# Tuning a minibinder against a Rubellimicrobium protein

The target, a putative metallo-beta-lactamase superfamily protein from Rubellimicrobium mesophilum (possibly one domain of it): MDHVGWNTMLENGRWVPTFPKARYLIGRSEYEFMTALDDAEQQTMLGDSIRPIVEAGLVELVEMNHVLSPEIGLVPSVGHTPGHVSVMIESEGQRAVITGNIAHHPCQIALSDLVLGDHDPEAAQLTRSRLFAEWADQPILVIGTRFAAPTAGDVVRDSATLRFEVRAPSWRRGE

The starting binder, 67 residues long: MELLLEQRMGPEVTVRTYKDTETGLYVLIIYDADGNVLYETEEADDLADAVREAASEIKDVYDRYYN

Predicted complex (target, then binder):
Amino acid sequence: MDHVGWNTMLENGRWVPTFPKARYLIGRSEYEFMTALDDAEQQTMLGDSIRPIVEAGLVELVEMNHVLSPEIGLVPSVGHTPGHVSVMIESEGQRAVITGNIAHHPCQIALSDLVLGDHDPEAAQLTRSRLFAEWADQPILVIGTRFAAPTAGDVVRDSATLRFEVRAPSWRRGE
Amino acid sequence: MELLLEQRMGPEVTVRTYKDTETGLYVLIIYDADGNVLYETEEADDLADAVREAASEIKDVYDRYYN
Repeated sequence: MDHVGWNTMLENGRWVPTFPKARYLIGRSEYEFMTALDDAEQQTMLGDSIRPIVEAGLVELVEMNHVLSPEIGLVPSVGHTPGHVSVMIESEGQRAVITGNIAHHPCQIALSDLVLGDHDPEAAQLTRSRLFAEWADQPILVIGTRFAAPTAGDVVRDSATLRFEVRAPSWRRGE
Repeated sequence: MELLLEQRMGPEVTVRTYKDTETGLYVLIIYDADGNVLYETEEADDLADAVREAASEIKDVYDRYYN
């Protein structure tokens, strides 16, 4: 639930959507998990940040394998939360995956059973093991959402271990 | 020693992965913001084993910044 506070703002004592014309896609399993939490702080956050966009009719509940467009699809990556997804992007023959919370540091690519804040540690470990092995040595830019910069790179095989290999930014300004 | 990866964890801790070019063995070293070594692993055949040795230190850093 970390970055949901941008969804709403306070106006005349009520929380209203910050972006009233936007469409918000929320995974059905993740929404059900969030609404079932028995935690006063989490329920306050839902009331301030999520419920107004639901009440405004701006939310579409989607499955974890939902395809947004030919270029953008969701990849189930459960474990950190029961409904966690990653985002696969493909354009002009190039692929990238935005991993989300399947890993918080590249060392978890090398050691998938290193648990850093997962709701279901066994499921998260399986997710890391399977997905990083699938992406290893493939032409897929892996973007570690939770990694400190540099966040983008490749998963490569190194003997029996996987590791993250950072791609240096090739971006240049002021030719 | 060849530096394979350098990544921060939180605002103040840096984790570096090294490979000894003569032995092919891995070492993981954790630094504070001032560059002091907080932890250095023994040389390991696999990077996973180096990470496993340092796991409690990594978890402590994570808990400091994310819990």

The site includes a largely nonpolar stretch of target loop and helix from H104 to G117, a loop from R146 to P150, and strands and a loop from D158 to V166. All structures and binding outcomes here are computer predictions, not measurements. Each candidate is compared with the baseline, the best design so far.

## 1. Q7→H + L47→Y + I58→L

Problem: Binder Q7 rests on target H105 and P106 and hydrogen-bonds to the P150 backbone. In the binder's helix, L47 meets target A110 and R163, while I58 meets C107 and L114. What does changing all three do?

Solution: The combination is predicted to be neutral, so the baseline stays. H7 reaches target F147, A148, A149 and T151, and Y47 adds T161. However, L58 only grazes the target, and binder L5 loses F164. Gains and losses may cancel.

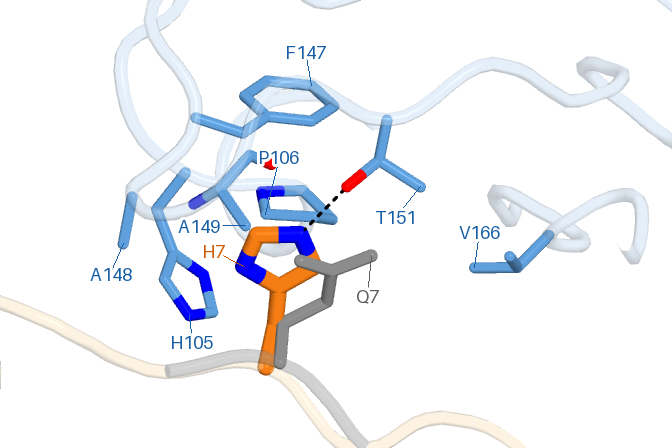
Q7→H, old side chain gray and new orange, with target residues including H105, F147 and T151 in blue. These views use one predicted model apiece and draw its polar contacts as dashes; the text goes by what most predictions agree on, which may be fewer bonds.

## 2. D46→A + R52→A

Problem: Binder loop residue D46 brushes target S159 and T161, and helical R52 lies against L111. Can alanines stand in?

Solution: This candidate ranks far worse and has no reliable pose. Alanine may be too short to cover L111, though the lost aspartate could also matter.

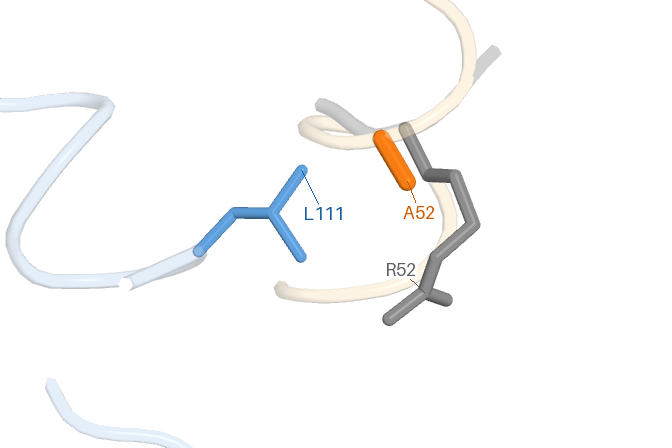
R52→A on the baseline pose, beside target L111.

## 3. R8→K + M9→L + D63→N

Problem: On the binder's first strand, R8 skims target H105 and A148, and M9 leans on H105. Helical D63 has no lasting contact. How do these mutations fare?

Solution: The candidate is more likely to bind, by the model, and becomes the baseline. K8 and L9 keep the same partners and N63 has none, so contacts don't explain the gain.

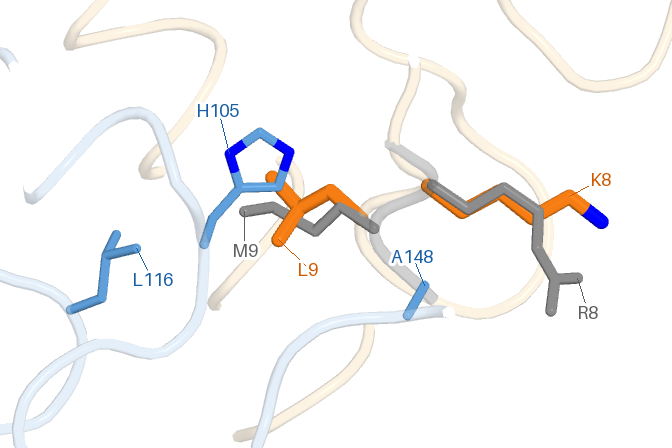
M9→L and R8→K near target H105, L116 and A148.

## 4. L4→N + Y62→L

Problem: Binder strand residue L4 touches target R163. Helical Y62 sits against target H104, L116 and G117. What happens with asparagine and leucine?

Solution: The pair is predicted to be strongly deleterious, and the binder's placement becomes uncertain. Losing either the aromatic ring or the nonpolar side chain at 4 could be responsible.

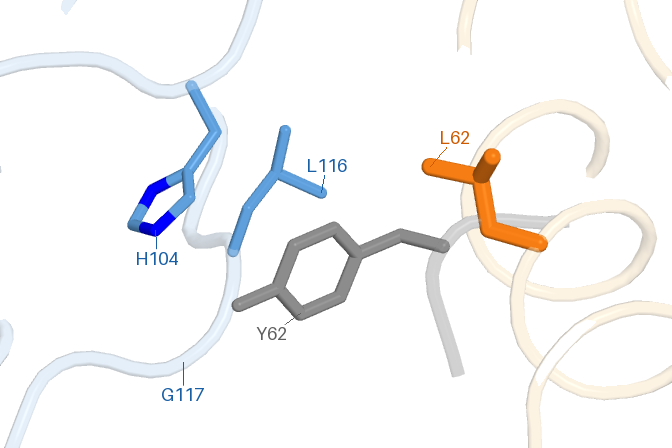
Y62→L on the baseline pose, with target H104, L116 and G117.

## 5. L3→I + L47→Q + I58→P

Problem: Binder L3 has no regular partner, L47 contacts target A110 and R163, and I58 covers C107, L114 and L116. What follows from replacing them?

Solution: Binding is much less likely, by the model, with no convincing pose. Proline probably disrupts the helix, and glutamine may suit A110 poorly.

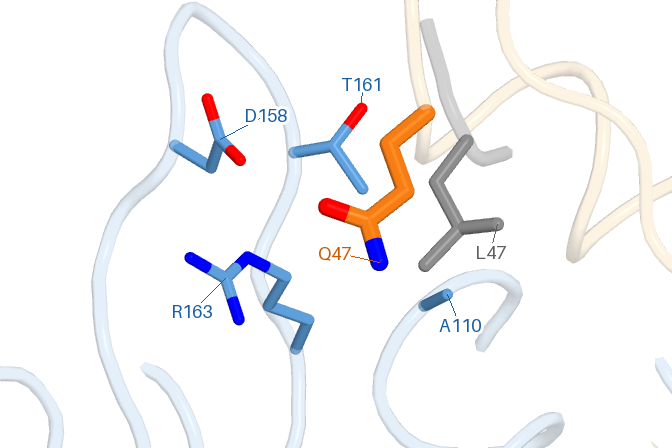
L47→Q on the baseline pose, near target A110, T161 and R163.

## 6. R52→L + N67→F

Problem: Binder R52 rests on target L111, while terminal N67 has no stable contact. Do hydrophobic replacements suit them?

Solution: They rank far worse, leaving the pose unresolved. Leucine seems a natural match for L111, so arginine's length or charge may matter, or F67 may interfere.

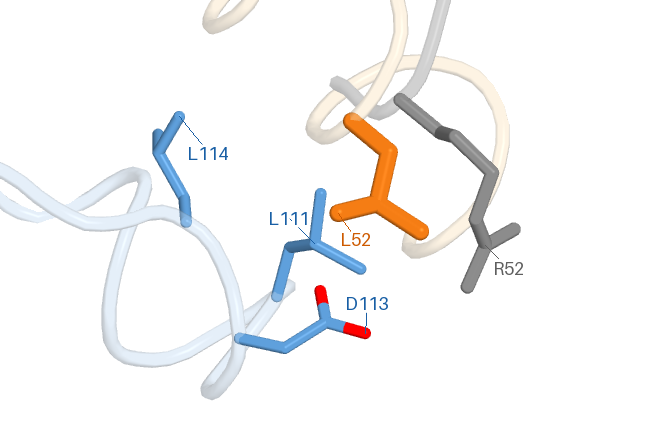
R52→L on the baseline pose, with target L111, D113 and L114.

## 7. Q7→H

Problem: Binder Q7 now touches target H105 and P106, with hydrogen bonds to H105 and the backbones of A148 and P150. What does histidine do alone?

Solution: It is predicted to be beneficial and joins the baseline. H7 contacts target P106, F147 and T151, hydrogen-bonding to the last. A compact ring with polar nitrogens plausibly suits this mixed surface.

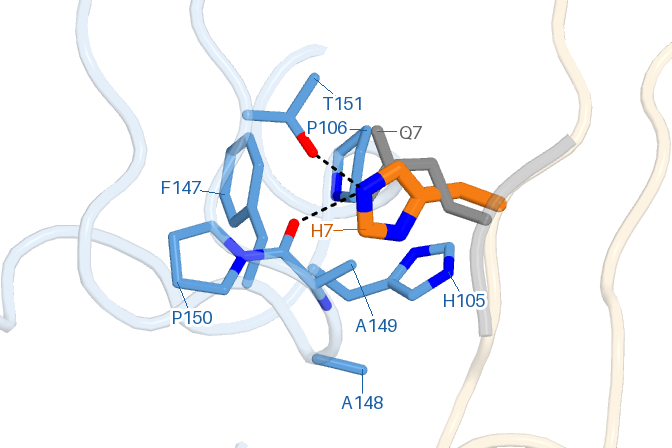
Q7→H among target P106, F147 and T151.

## 8. V37→I + L47→Y + I58→L

Problem: Binder loop residue V37 has no consistent contact. L47 meets target A110 and R163, and I58 meets C107 and L114. How do these mutations behave alongside H7?

Solution: The candidate ranks worse and is dropped. Y47 adds target T161 and binder K8 gains a backbone hydrogen bond with A148, but L58 loses C107 and binder L4 loses R163. Looser helix packing may also have masked histidine's benefit in candidate 1.

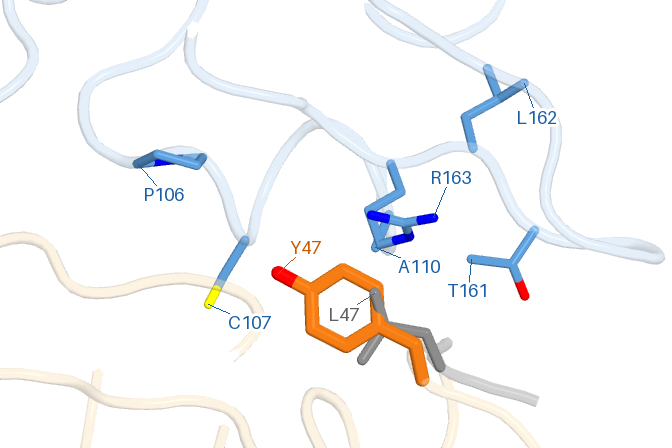
L47→Y beside target A110, T161 and R163.

## 9. E6→D + T17→A

Problem: Binder E6 and T17, on the first and second strands, make no persistent target contact. Does shortening them matter?

Solution: The pair ranks better and is carried forward. Neither new residue engages the target, but binder L5 gains contacts with target H105 and C107. The strands may settle differently, though neither mutation can be credited alone.

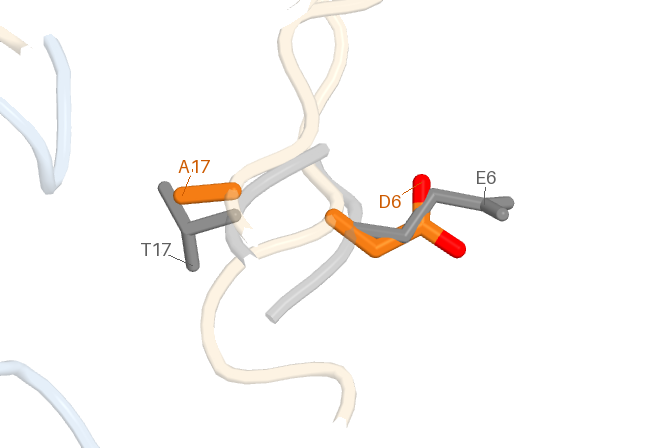
E6→D and T17→A, with no target residue close enough to draw.

## 10. L5→K + R52→K + Y66→W

Problem: Binder L5 nestles against target H105, P106 and C107, R52 touches L111, and helical Y66 grazes R146. What do two lysines and a tryptophan bring?

Solution: The model finds binding far less likely and offers no dependable pose. Putting charge into L5's largely nonpolar surroundings is one plausible cause.

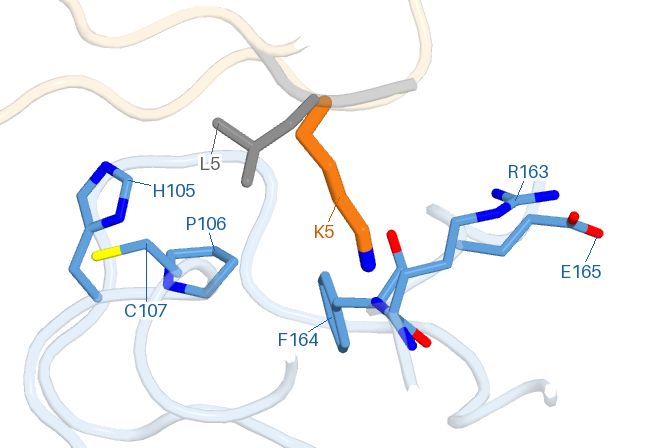
L5→K on the baseline pose, near target H105, P106 and C107.

## 11. L4→E + L5→M + R52→N

Problem: Binder L4 contacts target R163, L5 covers H105 through C107, and R52 meets L111. How does this trio compare?

Solution: It ranks far worse. Glutamate could in principle pair with R163, but no trustworthy pose supports that. Lost packing at any of these positions could contribute.

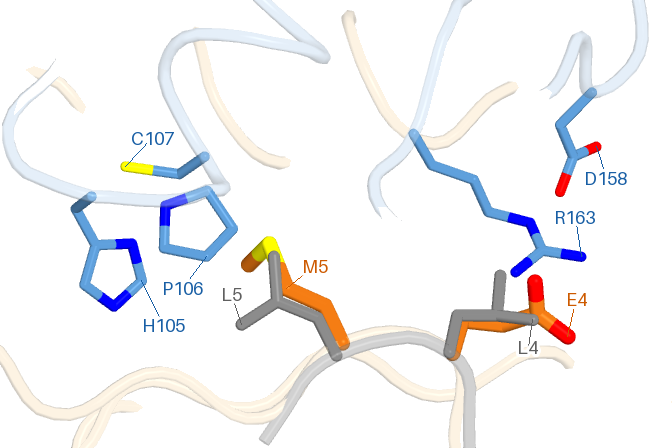
L5→M and L4→E on the baseline pose, with target P106, C107 and R163.

## 12. Y26→K + K59→Y

Problem: Y26, on the binder's third strand, hydrogen-bonds to target D158, and helical K59 lies on L114. What if they trade side chains?

Solution: The swap is predicted to be deleterious. K26 forms no lasting salt bridge with D158, and Y59 merely skims target V115 and L116. Giving up the original contacts probably explains the decline.

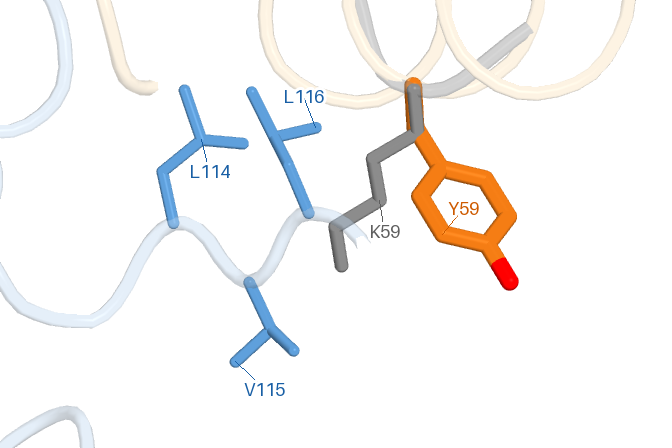
K59→Y beside target L114, V115 and L116.

## 13. H7→L + Y62→F

Problem: Binder H7 now touches target H105, P106, P150 and F164, hydrogen-bonding to H105 and the P150 backbone. Binder Y62 meets H104, L116 and G117. How do less polar residues perform?

Solution: They rank far worse, without a settled pose. Both mutations remove side-chain hydrogen-bonding groups, which may matter beside the target's loop backbones.

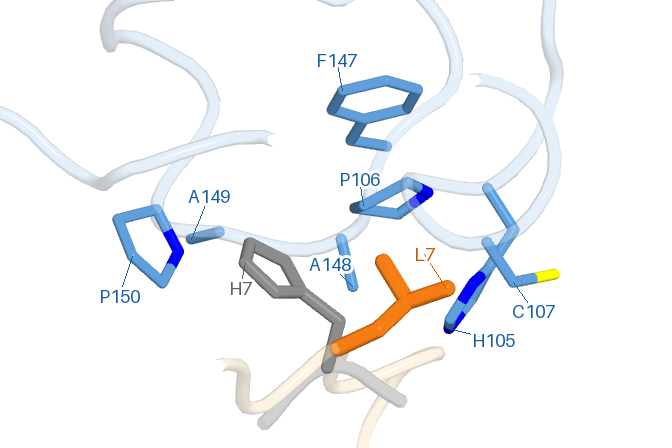
H7→L on the baseline pose, among target H105, P106 and P150.

## 14. L5→V + K59→Y

Problem: Binder L5 sits on target H105, P106 and C107, and K59 on L114. What do valine and tyrosine do here?

Solution: The predicted effect is strongly deleterious, and no clear pose emerges. Valine may lack leucine's reach, though K59→Y also appears in the lower-ranked candidate 12.

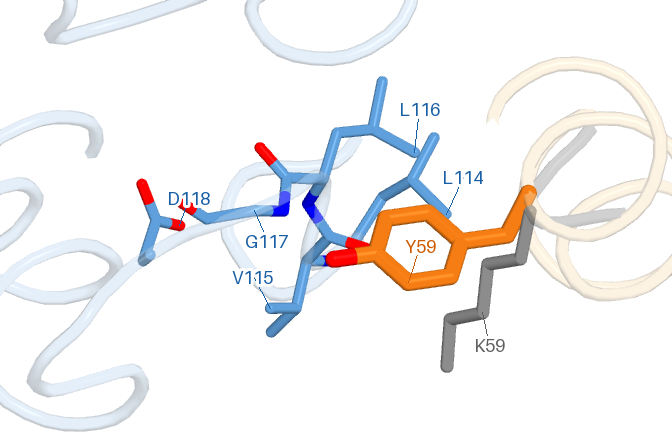
K59→Y on the baseline pose, near target L114, V115 and L116.

## 15. H7→F + L47→P

Problem: Binder H7 bridges target H105 and P150, while L47 rests on A110 and R163. Do phenylalanine and proline fit?

Solution: By the model, this candidate is much less likely to bind, and its position is uncertain. Phenylalanine lacks histidine's polar nitrogens, and proline may alter the start of the helix.

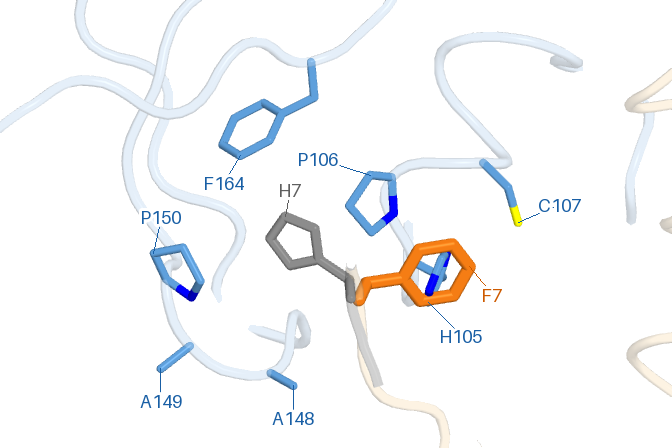
H7→F on the baseline pose, with target H105, P150 and F164.

## 16. L4→V + L5→R

Problem: Binder L4 lies along target R163, and L5 against H105, P106 and C107. What comes of replacing both leucines?

Solution: The result ranks far worse and adopts a different pose. R5 forms a salt bridge with target D113, while V4 loses steady contact. The charge pair apparently cannot replace the original packing.

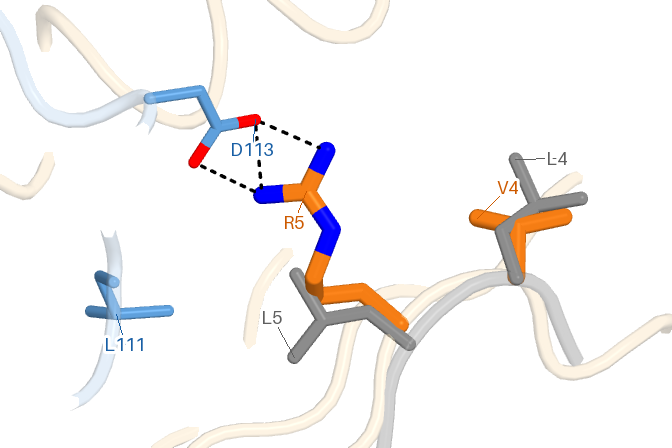
L5→R and L4→V near target L111 and D113, with the old binder laid onto the new pose.

## What the target wants

The best design is candidate 9, carrying E6→D + Q7→H + R8→K + M9→L + T17→A + D63→N. It ranks far better than the start, and its predicted interface is confident.

Its sequence: MELLLDHKLGPEVTVRAYKDTETGLYVLIIYDADGNVLYETEEADDLADAVREAASEIKDVYNRYYN

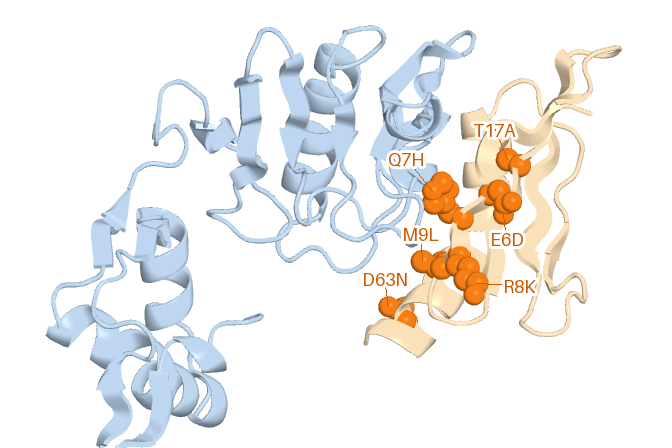
The final complex, target pale blue and binder pale orange, with mutated side chains as orange spheres.

The predictions favor a binder strand laid against target H105 through C107, with leucine at 5 and a compact, hydrogen-bonding histidine at 7, the only mutation shown to help alone. Binder L4 covers target R163, L9 and V15 meet H105, and Y26 hydrogen-bonds to D158.

Along the binder's helix, they favor aliphatic L47, V51 and I58 over target C107, A110, L111 and L114. The long side chains of binder R52 and K59 cover those target leucines, and aromatic Y62 meets H104, L116 and G117.

The cautions come from combined mutations, so individual blame is uncertain. The predictions favor avoiding charge or shorter side chains at binder positions 4 and 5, purely nonpolar residues at 7, proline in the helix, leucine at 58, tyrosine at 59, and replacement of R52 or Y62.